# Side-chain swaps in a minibinder against a bacterial vitellogenin domain-containing protein

The site on this bacterial vitellogenin domain-containing protein is a largely helical surface where leucine, isoleucine and phenylalanine lie beside glycines and charged residues. A binder must cover the uneven hydrophobic patch while accommodating its polar neighbours. Every structure and binding outcome described here is a computational prediction, not a measurement.

Target sequence: MYNYISIQPYKIQQNQYIPCQLPQGNRNYTIVDKNKVDHFVSQKEAALPYLTDILIHSNNETQIVETLHIVNSMLDNGVKGIEKMYPVLSRFNNTTSPNIQTYLAGIYRKTQVPDAFGPLIKMLIQNSIRPQTSNFDPNEEIGGAILSYISDRFKNQPQK

Starting binder: MFFSLYSPRFRRYLRRRIKNDEERDFFLAVYDELYPFFEENGGFTEEEALRVLYFLFRLVKRR

A model of the two together, with the target as the first chain:
């Protein structure tokens, strides 16, 4: 059981929102305060219990998406230990939210947790049987994550 | 023309019908990696599995 750790929130400048940029595509962006992202990235693994607590208890899609965005940014900045969050992240494997699916797939792509491979395939299939109603297609990120698990056999090229 | 993905006939069909070596090798390799998962999870129809394979192929061709 983790100790309950309260991470001091940083006072955030509201006019400096920058989305977490994944590779260009048809994704819908969630605006996240850059200073808030930088704050959690700077705390590295010490922030993980706080972010995990949010993912366990939140039912607010905006809060969930923001938290997954922050986790993606932490991975992009080399923060370690995020693969250990898989039991909590797996709570969202059956979501129908395109934003949650997109950021979740990004985390699975970067952490390569073996248990996420099946869920990624199921997400892709579930999305294929219902019409896309948003301006973006989460299957671009989900498909990319699936391919990253297979990458050595299919000439996967690094994202740069 | 497609056969069941759980049938060796589908693998043979891909090998015979796709003339481009790179394209054929990709489809066969992806099929071989995904086949155990489709078999173990048994709930996917042939059409669903084909949609996955087709989508992944399109994604690779765009890279």
């Amino acid at each position: 059981m983790y100790n309950y750790i309260s991470i001091q929130p940083y006072k955030i400048q509201q006019n400096q929102y920058i989305p977490c940029q994944l590779p260009q595509g048809n994704r819908n962006y969630t605006i996240v305060d850059k200073n808030k992202v930088d704050h959690f990235v700077s705390q590295k693994e010490a922030a993980l219990p706080y972010l995990t607590d949010i993912l366990i208890h939140s039912n607010n899609e905006t809060q969930i998406v923001e938290t997954l965005h922050i986790v993606n940014s932490m991975l992009d900045n080399g923060v370690k230990g995020i693969e250990k969050m898989y039991p909590v992240l797996s709570r969202f494997n059956n979501t129908t939210s395109p934003n949650i699916q997109t950021y979740l797939a990004g985390i699975y792509r970067k952490t390569q947790v073996p248990d996420a491979f099946g869920p990624l395939i199921k997400m892709l299939i579930q999305n294929s049987i219902r019409p896309q109603t948003s301006n973006f297609d989460p299957n671009e990120e989900i498909g990319g994550a699936i391919l990253s698990y297979i990458s050595d056999r299919f000439k996967n090229q690094p994202q740069k | 023309m497609f056969f069941s993905l759980y049938s060796p006939r589908f693998r043979r069909y891909l090998r015979r019908r796709i003339k481009n070596d790179e394209e054929r090798d990709f489809f066969l390799a992806v099929y071989d990696e995904l086949y155990p998962f489709f078999e173990e999870n048994g709930g996917f129809t042939e059409e669903e599995a084909l949609r996955v394979l087709y989508f992944l192929f399109r994604l690779v061709k765009r890279r």

Residues numbered up to 63 below are the binder's, and those above 100 are the target's. Initially, Phe26, Glu33, Leu34 and Phe37 of binder helix 2 span the target from Phe154 to Phe117. Loop residue Phe44 rests on Lys122 and Ile125. Helix 3 covers Leu124, Ile125 and Leu147, and its Arg62 forms a salt bridge with Glu140. Each variant is made from, and compared with, the best design so far, called the reference.

## 1. p.Val30Thr/p.Leu56Ala/p.Arg63Met

This variant is predicted to bind much worse, and the starting design remains the reference. No reliable binding arrangement emerges. In the reference, Leu56 lies against Gly143, Ile146 and Leu147, whereas Val30 has no steady contact and Arg63 only grazes Phe154 and Gln157. Alanine at 56 may leave a hydrophobic gap, although no swap is isolated.

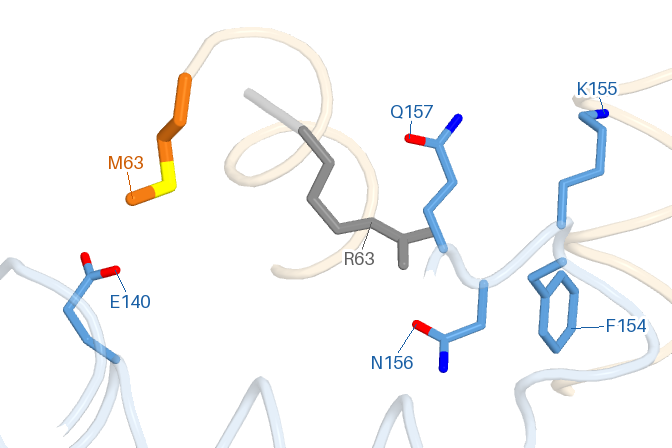
The p.Arg63Met swap near target Phe154 and Gln157, with the variant laid onto the earlier pose, the old side chain gray, the new one orange and target residues blue. Throughout, dashed lines are the polar contacts of just the one model drawn; the description keeps to bonds found in a majority of the models.

## 2. p.Ala29Trp/p.Phe55Gln

The pair is predicted to be damaging and is dropped. Ala29 has no stable contact to lose, but Phe55 sits against Leu124 and Asn139, and glutamine replaces its ring with a polar amide. That change or tryptophan's bulk could be responsible; the modelled complex is too uncertain to tell.

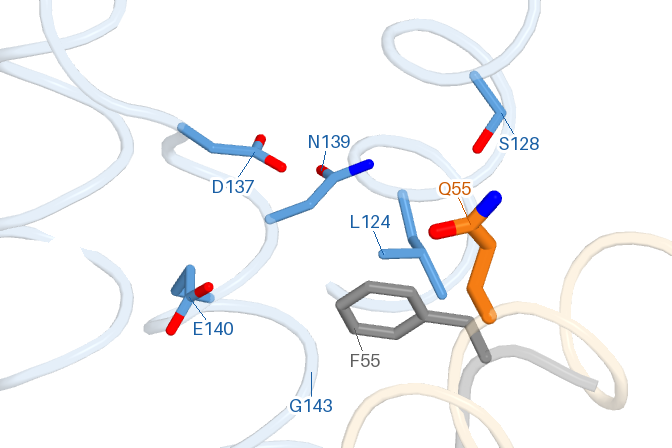
The p.Phe55Gln swap with target Leu124, Asn139 and Glu140.

## 3. p.Val52Ile/p.Leu56Tyr

These swaps are expected to give a much weaker binder, so the reference stands. Val52 normally touches Leu124 and Ile125, and Leu56 meets Gly143, Ile146 and Leu147. The variant has no dependable pose. Isoleucine may crowd its neighbours, or the tyrosine hydroxyl may be buried without a hydrogen-bond partner.

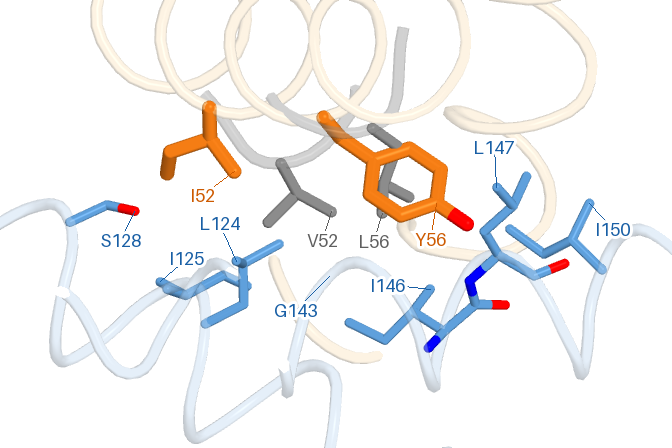
The p.Leu56Tyr and p.Val52Ile swaps among target Leu124, Ile125, Ile146 and Leu147.

## 4. p.Asp21Pro/p.Ala29Phe/p.Leu56Phe

The variant is predicted to bind better and becomes the reference. Phe29 reaches Ile150, Arg153, Phe154 and Gln157, where alanine made no steady contact. Phe56 keeps leucine's partners and adds Leu124, plausibly filling the space over Gly143 without burying a hydroxyl. Position 21 stays off the interface. The pose also shifts, and Arg63 gains a hydrogen bond to Ser151. Both rings extend the hydrophobic coverage, but the credit cannot be divided among the swaps.

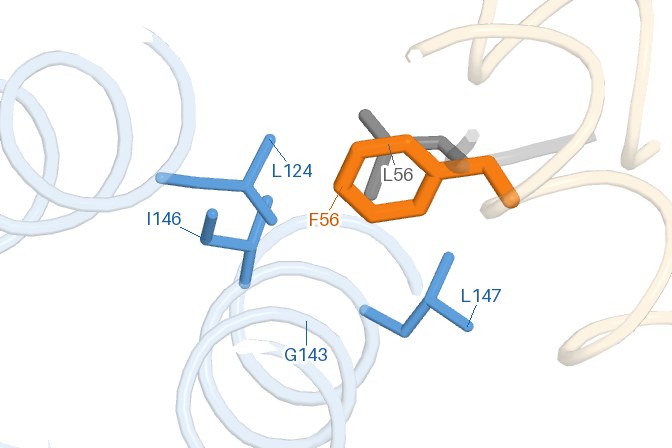
The p.Leu56Phe swap with target Leu124, Gly143, Ile146 and Leu147.

## 5. p.Arg63Met

Alone, this swap is predicted to be advantageous, and it is carried forward. Methionine gives up the hydrogen bond to Ser151 and only brushes Leu147, so the contacts do not explain the gain. The result does suggest that this bond is dispensable and that the other swaps drove the loss in variant 1.

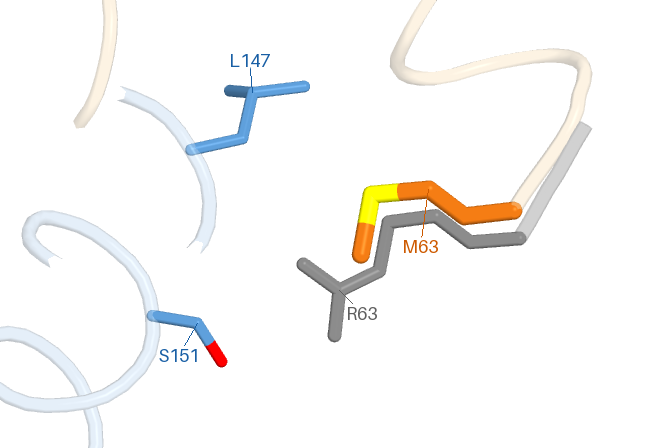
The p.Arg63Met swap beside target Leu147 and Ser151.

## 6. p.Phe44Val/p.Phe55His

By the score, this variant is far inferior, and it is discarded. In the reference, Phe44 covers Ile125 and Ile129, while Phe55 contacts Leu124, Asn139 and Glu140. Valine has less reach and histidine is more polar, so either could erode hydrophobic contact. No trustworthy pose is available to check this.

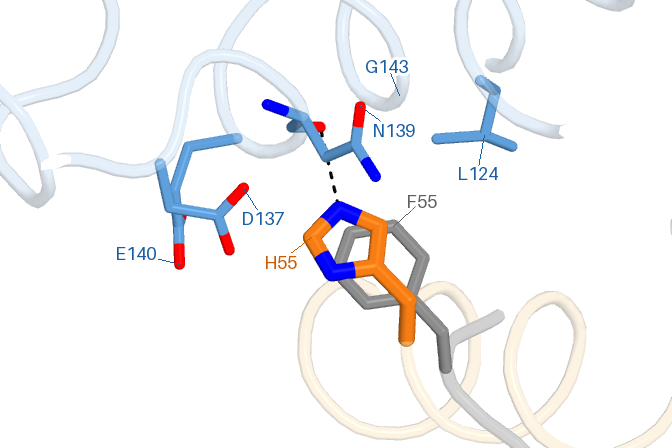
The p.Phe55His swap near target Leu124, Asn139 and Glu140.

## 7. p.Leu59Arg

The variant is predicted to bind more weakly and is not kept. Leu59 lies on Gly143 and Leu147. Arginine retains Leu147 and adds a salt bridge and a backbone hydrogen bond with Glu140. Elsewhere, Leu34, Val52 and Phe55 gain contacts, but Asp25 loses Phe154, Phe44 loses Ile129 and Val60 loses Leu147. In this background, the new polar bonds apparently do not repay those losses and the cost of desolvating a charge.

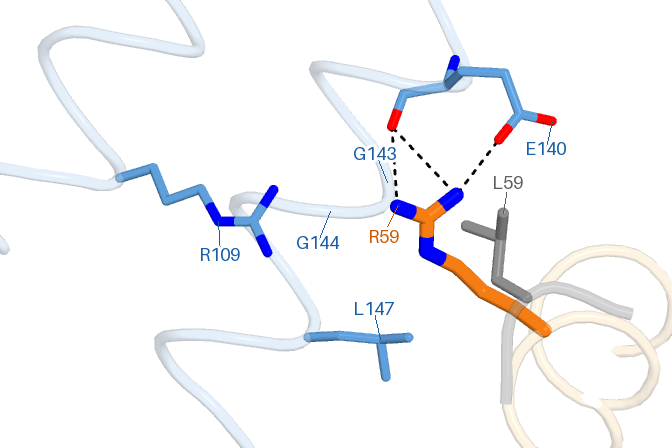
The p.Leu59Arg swap with target Glu140, Gly143 and Leu147.

## 8. p.Tyr31Val/p.Phe37Trp/p.Phe44Tyr

This combination is predicted to bind worse, leaving the reference unchanged. The pose moves, yet Trp37 meets Gly118 and Ile121, and Tyr44 meets Ile125 and Ile129, just as the phenylalanines do. Position 31 has no steady target contact in either design. These contacts leave the decline unexplained.

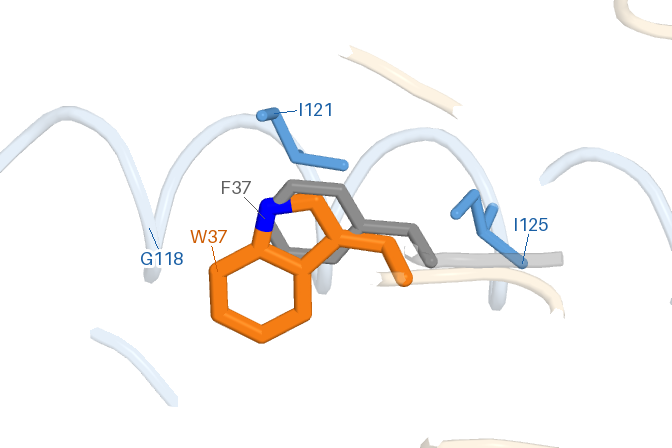
The p.Phe37Trp swap near target Gly118, Ile121 and Ile125, with the old binder laid onto the new pose.

## 9. p.Phe29Ile/p.Phe55Tyr/p.Leu59Met

Together these swaps are predicted to be highly damaging, and none is retained. Ile29 keeps Phe154 but loses Ile150, Arg153 and Gln157. Tyr55 gives up Glu140 and gains a hydrogen bond to the Asn139 backbone, while Met59 keeps Leu147 but loses Gly143. As the pose shifts, Leu34, Phe37 and Phe38 gain contacts, and Asp25 and Phe26 lose some. Thinner coverage around Ile150 and Phe154 is a plausible cause.

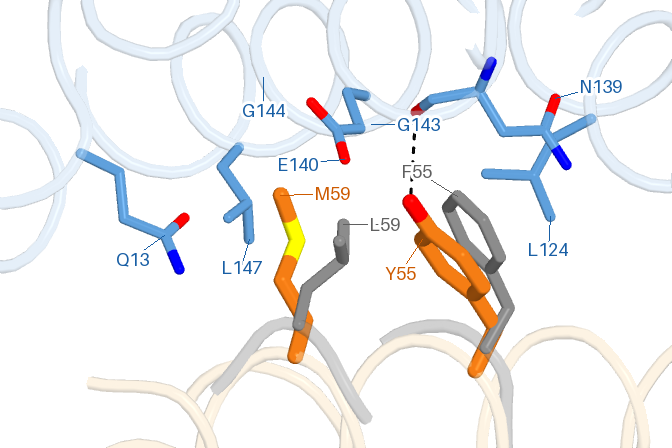
The p.Phe55Tyr and p.Leu59Met swaps near target Leu124, Asn139 and Leu147, with the old binder laid onto the new pose.

## 10. p.Leu50Arg/p.Leu59Arg

A much weaker binder is expected from this pair, which is set aside. Arg59 again bridges to Glu140 and touches Leu147, now without the backbone hydrogen bond. Phe55 gains Gly143, and Val60 loses Leu147. The deficit exceeds that of variant 7, which implicates Arg50. Since position 50 makes no steady target contact, its effect may be indirect, perhaps through the binder's fold or charge.

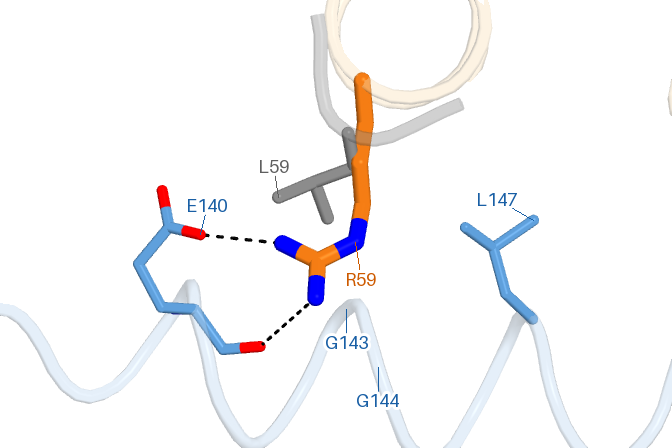
The p.Leu59Arg swap alongside target Glu140, Gly143 and Leu147.

## 11. p.Val30Trp/p.Phe55Ser/p.Val60Ile

The variant is predicted to bind far more weakly, and the reference is retained. Its placement on the target is unresolved. In the reference, Val30 now fits against Leu147 and Ile150, where tryptophan may be too large, and Val60 also touches Leu147. Serine removes the ring that Phe55 lays on Leu124. Crowding and lost packing could both contribute.

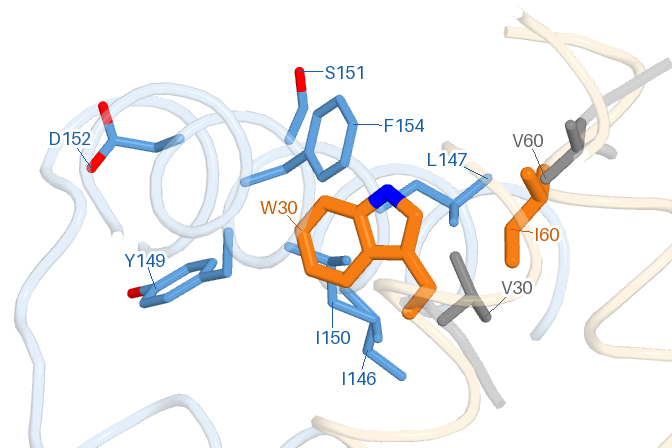
The p.Val30Trp and p.Val60Ile swaps near target Leu147 and Ile150, with the variant laid onto the earlier pose.

## 12. p.Val30Ile/p.Glu33Pro/p.Leu59Val

This set is far inferior by the score and goes no further. The model finds no convincing complex. Glu33 normally contacts Ile150 and pairs with Arg153; proline cannot form that salt bridge and may disrupt helix 2. The other swaps enlarge one neighbour of Leu147 and shorten another, with effects that cannot be separated.

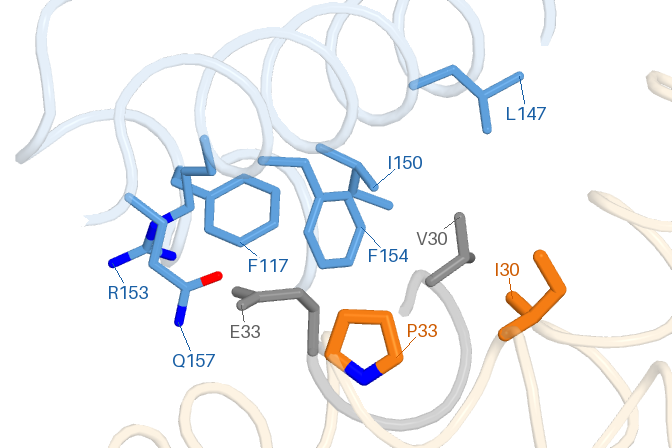
The p.Glu33Pro and p.Val30Ile swaps near target Leu147, Ile150 and Arg153.

## 13. p.Phe37Trp/p.Phe44Tyr

The pair is predicted to bind much worse and is not adopted. In a shifted pose, Trp37 adds Phe117 to Gly118 and Ile121, while Tyr44 keeps Ile125 but loses Ile129. Val52 gains Ile125, and Leu34 loses Ile121. This modest exchange of contacts hardly accounts for so large a decline. Variant 8, which also carries Val31, fares less badly.

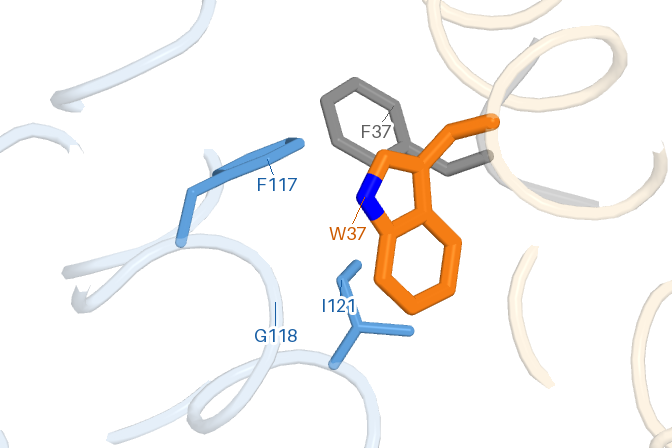
The p.Phe37Trp swap with target Phe117, Gly118 and Ile121, with the old binder laid onto the new pose.

## 14. p.Phe55Met

This single swap is predicted to be severely damaging, so Phe55 stays. Methionine still reaches Leu124 and Asn139 but not Glu140. Further away, Asp25 loses Phe154 and Phe44 loses Ile129. Hydrophobicity alone appears insufficient here: a rigid, flat ring may seat the helix better than a flexible chain.

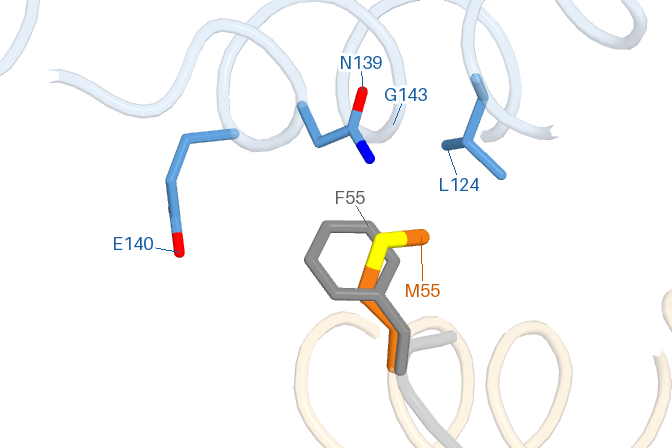
The p.Phe55Met swap beside target Leu124, Asn139 and Glu140.

## 15. p.Glu23Lys/p.Phe37Trp/p.Phe44Tyr

The variant is predicted to bind more tightly and becomes the reference. Trp37 adds Phe117 to Gly118 and Ile121, and Tyr44 exchanges Ile129 for Ile121 while keeping Ile125. With a shift in pose, Leu34 moves from Ile121 to Ile150, Phe38 gains Ile121 and Glu48 gains Ile125. Asp25 loses Phe154, and Phe26 loses Ile150.

Only Lys23 distinguishes this design from variant 13, so it accounts for the reversal, although it has no steady target contact. The charge change may act through the binder's conformation or long-range electrostatics, but the contacts establish no mechanism.

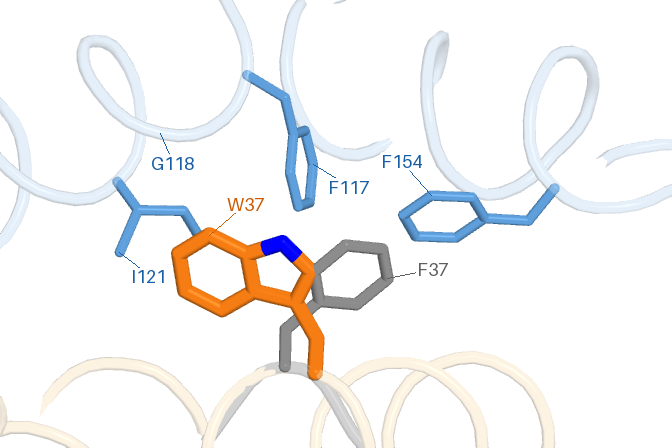
The p.Phe37Trp swap near target Phe117, Gly118 and Ile121, with the old binder laid onto the new pose.

## 16. p.Pro36Glu/p.Leu59Arg

This variant is expected to be a stronger binder, and both swaps are kept. Leu59 now touches only Leu147. Arginine preserves that contact, adds Gly143, and forms both a salt bridge and a backbone hydrogen bond with Glu140. Phe38 also gains Ile125.

Unlike in variants 7 and 10, no contact is lost elsewhere, so the altered pose may accommodate arginine better. Glu36 makes no steady target contact, but replacing proline could stabilize helix 2. Neither swap is isolated in this background.

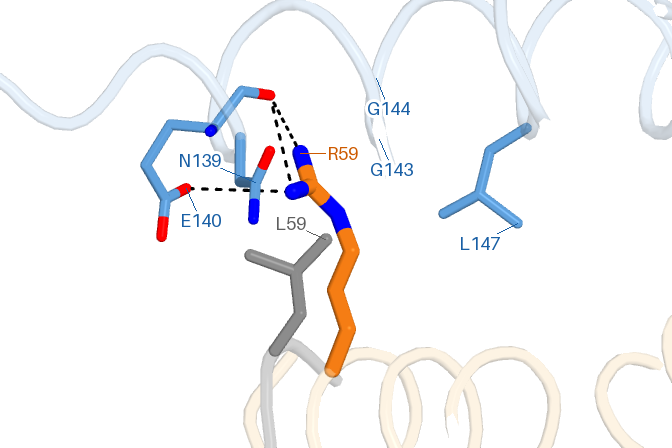
The p.Leu59Arg swap with target Glu140, Gly143 and Leu147.

## The final design

Variant 16 is the best design overall. It has a confidently modelled interface and is predicted to bind far better than the start. It carries p.Asp21Pro/p.Glu23Lys/p.Ala29Phe/p.Pro36Glu/p.Phe37Trp/p.Phe44Tyr/p.Leu56Phe/p.Leu59Arg/p.Arg63Met.

Final binder: MFFSLYSPRFRRYLRRRIKNPEKRDFFLFVYDELYEWFEENGGYTEEEALRVLYFFFRRVKRM

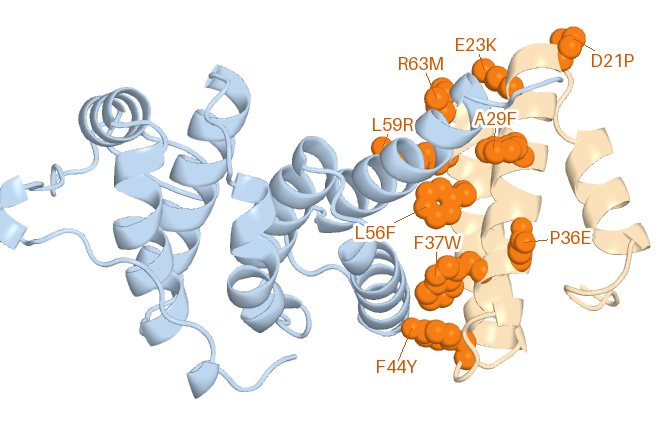
The whole final complex, with the target pale blue, the binder pale orange and side chains that differ from the start shown as orange spheres.

## What the target wants from a binder

The predictions favor broad aromatic coverage of the hydrophobic surface. Phe55 and Phe56 cover Leu124 and Gly143, with Phe56 extending to Ile146 and Leu147. Phe55 has the most direct support, since every variant replacing it fares worse, including methionine alone. Phe26 and Phe29 cover the Phe154 end, and compact aliphatic side chains at 30, 34 and 52 fill in against Leu147, Ile150, Leu124 and Ile125.

Trp37, Phe38 and Tyr44 cover the stretch from Phe117 to Ile125, although the Trp37 and Tyr44 pair is favored only alongside Lys23. Complementary charges suit the margins: Glu33 pairs with Arg153, and Arg59 and Arg62 with Glu140. Arg59 is favored only in the design that also carries Lys23, Glu36, Trp37 and Tyr44.

The predictions argue against replacing Phe55 and against arginine at 50. More tentatively, because these swaps occur only in combinations, they disfavor alanine or tyrosine at 56, isoleucine at 29, tryptophan at 30, valine at 44 and proline at 33. They favor judging each swap in its full sequence context, because an added salt bridge or hydrogen bond does not by itself ensure better predicted binding.